Designing an antibody against a Bdellovibrionales host attachment protein

A phenylalanine sits in a loop at the heart of this site, between a strand and a short helix, within reach of both antibody chains. It belongs to our target, a host attachment protein from a Bdellovibrionales bacterium, possibly just one domain of it.

Target: MLEKLTWVVVADESQAKVFSYLHLHKGLDFKTCLAFPEGQDKIHEFTTERPTRKNYTQTHKHTSAGEVDVEHQLSQQFAKEVAEYLDQARTAKKFEELVIIAPPKFLGDLRAKLSTGTAKVVKATINKELTHAPTEEVMKQVEAL

Starting antibody Fv: VH: QVQLVQSGAEVKKPGSSVKVSCKASGGSINKFFLSWVRQAPGQGLEWMGWIYAKDDIKNYAQKFQGRVIITADESSNTAYMELNSLKSEDTAVYYCAKLLGGFTIQTPDEPIKIEDIWGQGTMVTVSS VL: DIVLTQTPLSLPVSLGDQASISCRSSQSVIHGGGHNMLHWYLQKPGQSPKLLIYKASNRASGVPDRFSGSGSGTDFTLKISRVEAEDLGVYFCSQSTYYLRYTFGAGTKLELK

Modelled complex:
């Protein structure tokens, strides 16, 4: 029996971490990080072997009056970049099913930018901000589906 | 790997316009935000605006709003900055640049390179 | 827009001296990912600016370890432990916080006494 190739995207307005989920006991395999602005996480931090303690920080948005239109425009543009990346990967047959983990606003923005074909393969969504969470926590969320 | 090469120096009269070109090589102008930054003689740097050519979105500094027009031609891989109603205080070196803070993609095989890229600069002199 | 104030504007040194340059921003330059989006550049005469330090404290590729950056939020410092002749020029701080609306400090000219 062949398992479907599943990708897991953990995203917010600043970054989208993309993993493959090949087998429950193997966990998540890092594929790509898209970032805005450029990320500082080193490759080993995305694929770090079994962290021994929970340690994550919620992202705090910087918002000021009078700048909301530009911030919104660039957040929408980042969502479009992520959606285009996922559509290209789907078209290249890199995955067959997609799970998206993102806070509600970014999740809505991202889903609005997905192509019809990519939107059809979204198996599940999780409305959480987990971009700074340990990979173990992300894996628990995916396994609970 | 991306390089930015700008058009040559220009001498202009007050009230006229200038259009400076910035040709990219070693990469597509569609892959990054391209900014224009100027520097008057003996002065600091002023950001003028950027273009994201792939989707033709732009943002201008308030000081230059209404006088600057930034465009791109994807077929020639070239960006342009046009500054209208020139004054003597517009005498400066004009740079195009890929600055930090844009979109990036990182994979296990392609680590992030943290660098910006500047053109060589174009001297624009405005005098009677 | 975020205003960056550099001090001093001119810094005369002898070779081998330690040099210290301050950059203060009018508001926090911490981006949503928790990073200080404050950078340092060196511009030598007749050249384009070159990146030295990104995100407050990270040396760009090829930058000697005598350069170090520190600070967080609004107050930042660039230090050169032993000034060499190749370090002379104008140093700028720059911010690339949200919205890609860049601003620059006025510059600090590092020059021989």

Every structure and outcome here is a computed prediction, and none comes from an experiment. Numbering runs sequentially along each chain; H: and L: mark the antibody's heavy and light chains, and residues without a prefix are the target's.

That phenylalanine is Phe36. At the start, CDR-H3 runs along the strand leading to it, hydrogen bonding to the backbone of Cys33 and Ala35, while CDR-H2 faces the helix bearing Leu74, Gln77 and Glu81. Each mutant is made from the running best and compared with it, beginning with the starting design.

1. Q: H:Thr104 pairs with the backbone of Ala35 and rests against Glu38. What does the much larger side chain of H:T104W do? A: The mutant is a poorer predicted binder. Tryptophan keeps both contacts and adds Gly39, so lost contacts do not explain the result. Perhaps the bulky ring fits awkwardly, or threonine better suits an extended backbone.

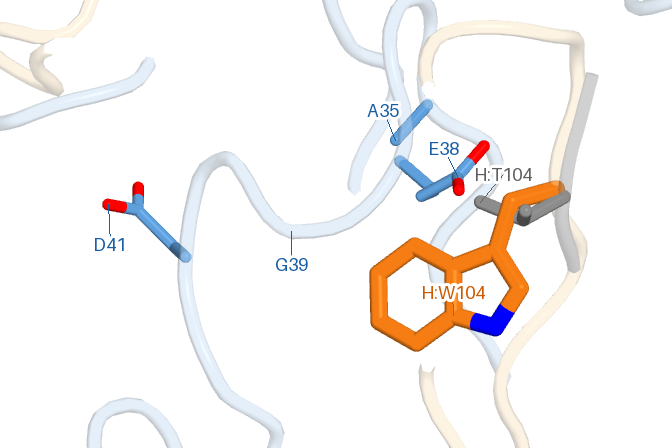
H:T104W beside Ala35, Glu38 and Gly39, with the old side chain gray, the new one orange and target residues blue. These views use one predicted model apiece and draw its polar contacts as dashes; a bond that most other predictions lack is treated as absent in the text.

2. Q: L:Gln27, in CDR-L1, only grazes His62. What happens when L:Q27S shortens it? A: Predicted binding is essentially unchanged, and we keep the starting design. Serine has no lasting contact with the target. Elsewhere a salt bridge appears between H:Lys98 and Glu38, without evident benefit.

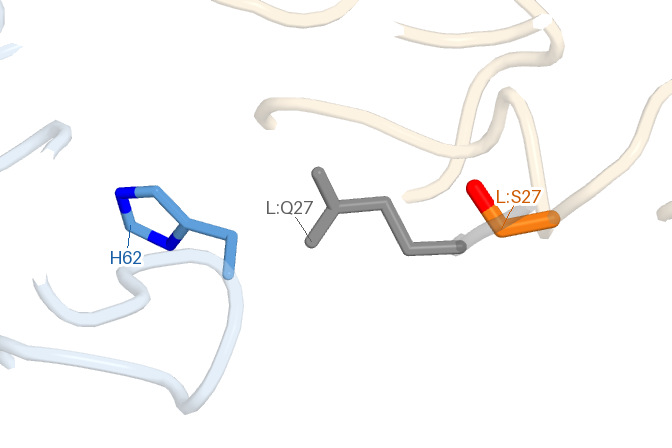
L:Q27S shown with His62.

3. Q: H:Trp50 lies against Leu74, while L:Tyr99 touches Glu67 and hydrogen bonds to Glu71. How does H:W50Y + L:Y99V fare? A: By the model, it is far less likely to bind. The pose moves, H:Tyr50 only brushes Val70 and Leu74, and L:Val99 meets Leu74 but neither glutamate. Smaller side chains probably cover this helix less well, though we cannot divide the blame between them.

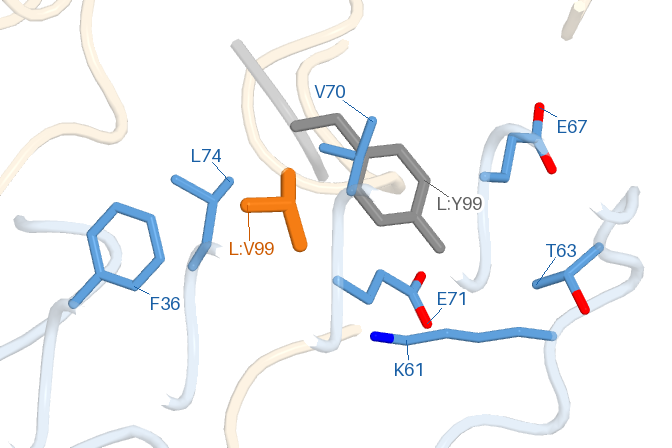
L:Y99V among Phe36, Glu67, Val70, Glu71 and Leu74.

4. Q: H:Phe33 also leans on Leu74, and L:Tyr99 has its contacts with Glu67 and Glu71. What follows from H:F33L + L:Y99S? A: The pair is predicted to be severely damaging. The model cannot place the antibody with confidence, leaving no new contacts to read. Both mutants lacking L:Tyr99 fare badly, which suggests that it matters, but each also alters a heavy-chain aromatic.

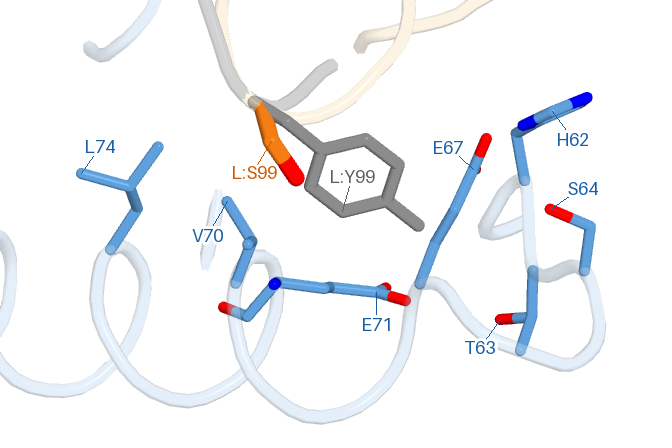
L:Y99S laid onto the earlier design's pose, near Glu67, Val70, Glu71 and Leu74.

5. Q: L:His35 sits against Gln40 in a target loop. What is the effect of L:H35N? A: It is predicted to be tolerated, with no gain, so the running best stays. Asparagine makes no steady contact, implying that the touch on Gln40 contributes little.

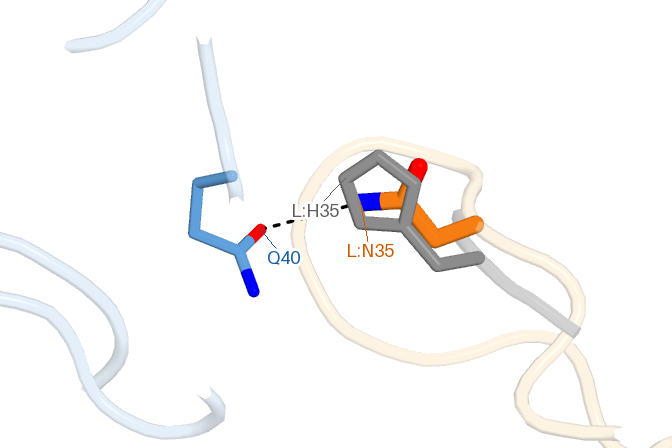
L:H35N shown with Gln40.

6. Q: H:Tyr52 lies across Gln77 and Glu81 and hydrogen bonds to the latter. Where does H:Y52M leave us? A: With a far poorer predicted binder, for which no reliable pose emerges. Flexible methionine offers neither a flat ring nor a hydroxyl for the carboxylate, and this polar stretch of helix plausibly needs one or both.

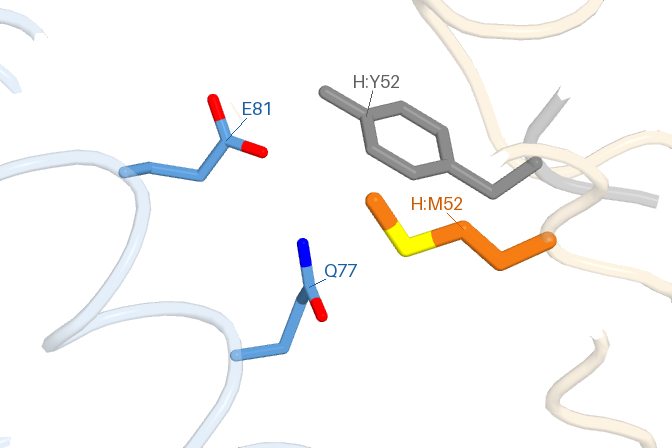
H:Y52M beside Gln77 and Glu81.

7. Q: L:Gly32 makes only glancing contact with Thr59. What happens when L:G32T gives it a side chain? A: The model rates binding about the same, and the mutation is not kept. The pose shifts, threonine skims Gln40, and H:Asn59 meets Val70. This position seems too peripheral to matter much.

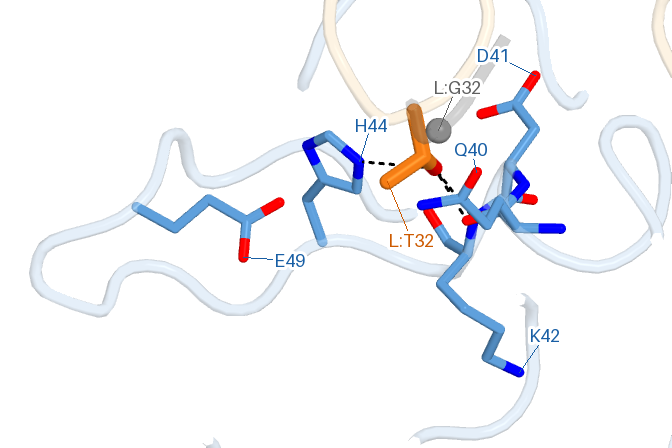
L:G32T near Gln40, Asp41 and Lys42, with the old binder laid onto the new pose.

8. Q: H:Gln106 pairs with the backbone of Cys33 and touches Ile43, whereas L:Gly33 has no regular partner. What comes of H:Q106F + L:G33W? A: This mutant is much less likely to bind, by the model, and its placement is uncertain. Either rigid ring might crowd the interface, or losing glycine might strain CDR-L1; the pair cannot tell us which.

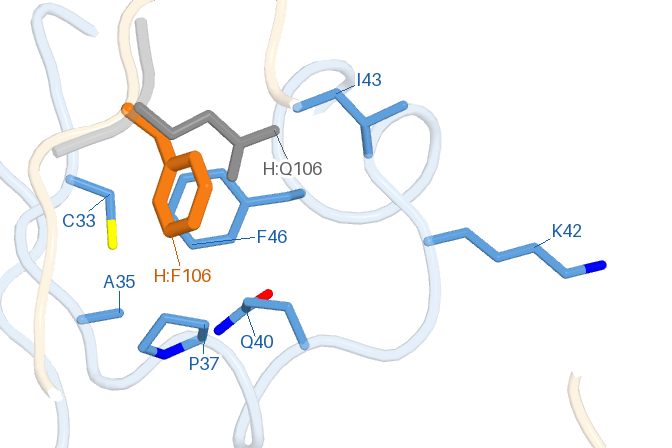
H:Q106F among Cys33, Lys42, Ile43 and Phe46.

9. Q: H:Asp55 hydrogen bonds to Gln77 and forms a salt bridge with Lys80, close to the like charges of Glu81 and Glu84. H:Phe103 nestles among Phe36, Gln77, Phe78 and Glu81. What about H:D55Y + H:F103H? A: Predicted binding suffers greatly, and the model settles on no trustworthy pose. Polar histidine may suit the target's phenylalanines poorly, but the bulk of tyrosine could also be responsible.

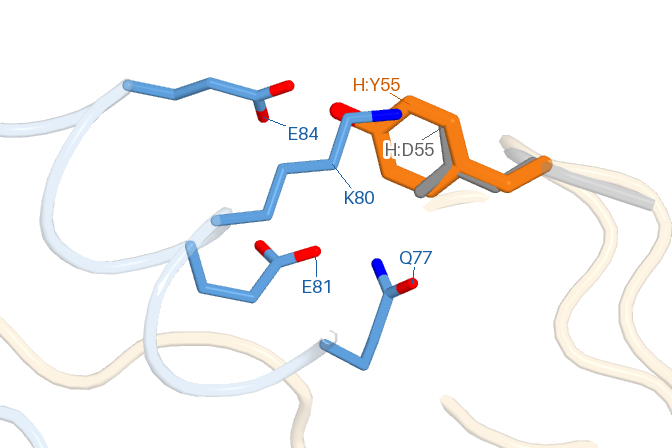
H:D55Y laid onto the earlier design's pose, with Gln77, Lys80, Glu81 and Glu84.

10. Q: L:Ser28 has no consistent contact with the target. What does L:S28N change? A: It is predicted to be neutral, and the starting design remains the running best. Asparagine just reaches Lys61, apparently too lightly to count.

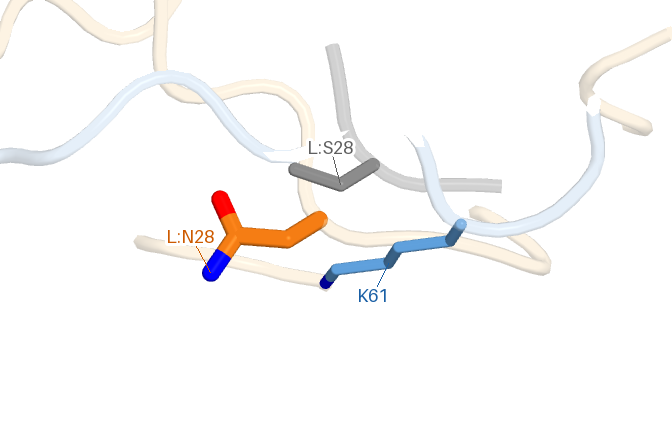
L:S28N shown with Lys61.

11. Q: H:Gln106 meets Cys33 and Ile43, and L:Tyr98 rests on Lys61. How does H:Q106M + L:Y98R compare? A: It is a better predicted binder and becomes the running best. Methionine retains the backbone bond to Cys33 and lies against Lys42, Ile43 and Phe46. Arginine forms a salt bridge with Glu71, hydrogen bonds to the backbone of Glu13 and touches Phe36. A pliable nonpolar chain suits the first patch and a positive charge the second, so either or both may explain the gain.

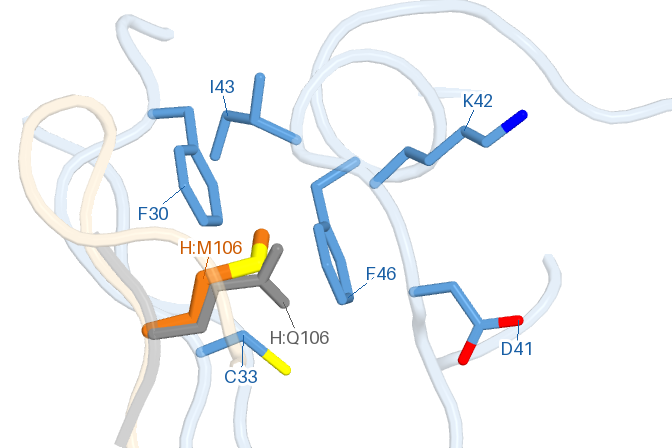
H:Q106M among Phe30, Cys33, Lys42, Ile43 and Phe46.

12. Q: In this new background, H:Asp55 bonds to Gln77 and pairs with Lys80, still close to Glu81. What does H:D55S do? A: The mutation is predicted to be advantageous, and we carry it forward. Serine keeps the hydrogen bond to Gln77, giving up both the salt bridge and the repulsion from Glu81. Relief of that repulsion may outweigh the lost pairing. The pose also shifts: H:Trp50 gains Val70 and H:Ile57 gains Leu74, while H:Met106 leaves Ile43 and Phe46.

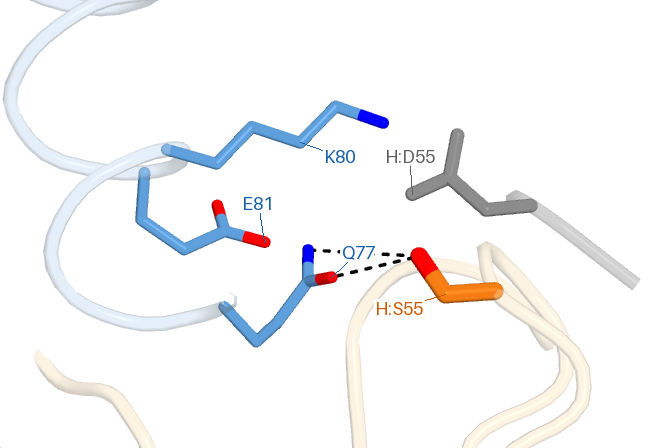
H:D55S beside Gln77, Lys80 and Glu81.

13. Q: H:Asn59 now rests on Val70, and H:Thr107 scarcely reaches Lys31 and Thr32. What is the result of H:N59Y + H:T107E? A: The model sees no real difference in binding, so neither mutation is kept. Tyrosine adds Glu67, glutamate stays as loosely engaged as threonine, and L:Arg101 gains a salt bridge to Glu71. Extra contacts at the rim seem to bring little here.

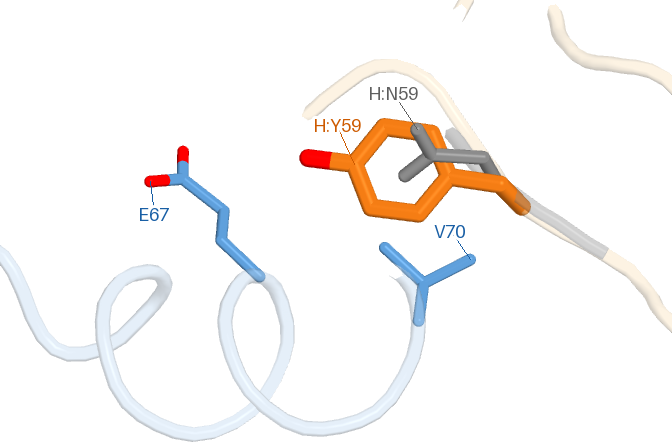
H:N59Y shown with Glu67 and Val70.

14. Q: H:Phe103 still sits among Phe36, Gln77, Phe78 and Glu81, and H:Pro108 lies on Phe30. What happens with H:F103P + H:P108R? A: By the model, the mutant is less likely to bind. In a shifted pose, proline reaches only Phe36, and arginine trades Phe30 for a salt bridge with Asp29. H:Gly102 and L:Tyr99 lose their backbone bonds to Glu38, and H:Ile105 leaves Leu34. An underfilled pocket and a reshaped loop are both plausible causes.

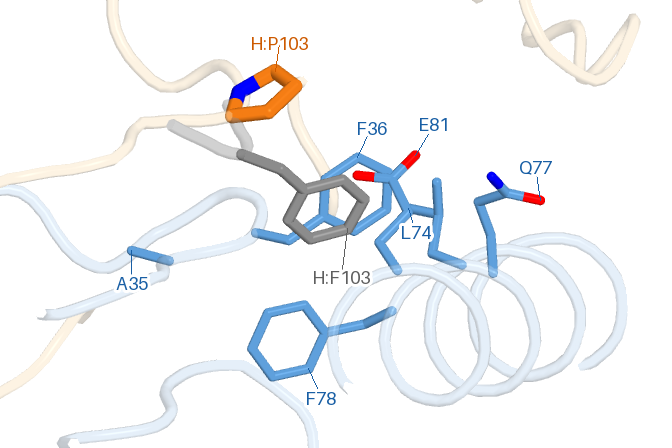
H:F103P among Phe36, Gln77, Phe78 and Glu81.

15. Q: With H:Phe103 in that same pocket and H:Thr104 bonded to the backbone of Ala35, how does H:F103L + H:T104S perform? A: These mutations are predicted to be damaging. The pose moves, and leucine keeps Phe36, Phe78 and Glu81 but misses Gln77; serine preserves the backbone bond. Leucine may fill the space less fully than a phenyl ring, although serine could share the cost.

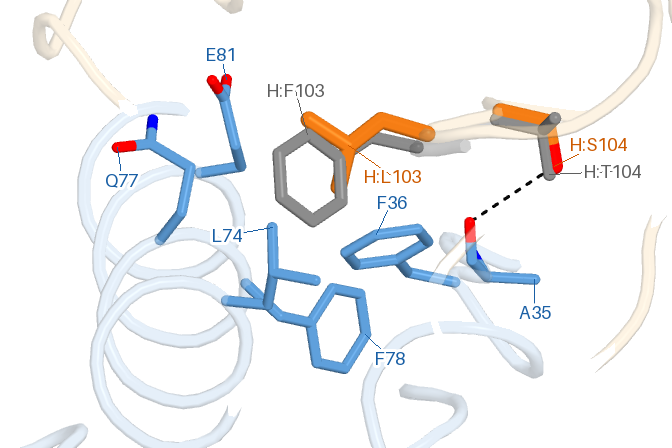
H:F103L + H:T104S with Ala35, Phe36, Gln77, Phe78 and Glu81.

16. Q: H:Tyr52 continues to cover Gln77 and hydrogen bond to Glu81. What does H:Y52P bring? A: The mutant is a much poorer predicted binder, with no dependable pose. Proline may distort CDR-H2, but methionine fares as badly here, so the simpler inference is that tyrosine's own side chain is needed.

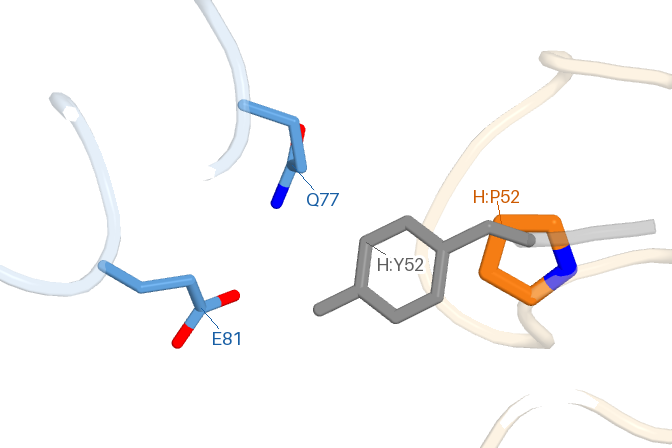
H:Y52P beside Gln77 and Glu81.

The best design overall is mutant 12, which carries H:D55S + H:Q106M + L:Y98R. It is a far better predicted binder than the start, and its interface is modelled with confidence.

Final design: VH: QVQLVQSGAEVKKPGSSVKVSCKASGGSINKFFLSWVRQAPGQGLEWMGWIYAKSDIKNYAQKFQGRVIITADESSNTAYMELNSLKSEDTAVYYCAKLLGGFTIMTPDEPIKIEDIWGQGTMVTVSS VL: DIVLTQTPLSLPVSLGDQASISCRSSQSVIHGGGHNMLHWYLQKPGQSPKLLIYKASNRASGVPDRFSGSGSGTDFTLKISRVEAEDLGVYFCSQSTRYLRYTFGAGTKLELK

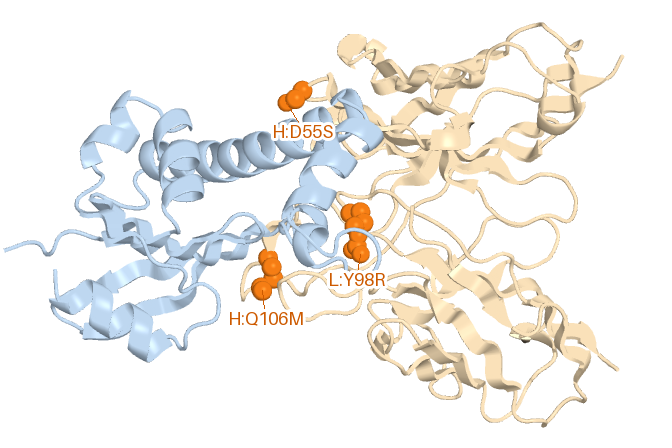
The whole final complex, with the target pale blue, the binder pale orange and side chains that differ from the start as orange spheres.

So what does this target want? The predictions favor aromatic cover along its helix. The clearest case is H:Tyr52, with its ring on Gln77 and a hydrogen bond to Glu81. They also favor H:Phe103 against Phe36 and Phe78, and H:Phe33, H:Trp50 and L:Tyr99 around Leu74, although these are only ever changed in pairs of mutations. Beside the acidic Glu81 and Glu84, the favored design retains the salt bridges of H:Lys54 and places a small, neutral hydrogen bonder at H:55.

Along the strand, the predictions favor an extended CDR-H3 bonded to the backbone of Cys33 and Ala35, with compact threonine at H:104. Methionine at H:106 and arginine at L:98 are favored as a pair, but their contacts depend on the pose: methionine ends up on Phe30, and arginine is not among the final design's main contacts.

The predictions argue against replacing H:Tyr52, shrinking the central aromatics, putting tryptophan at H:104 or leaving a negative charge next to Glu81. Modest changes at L:27, L:28, L:32 and L:35 are expected to make little difference.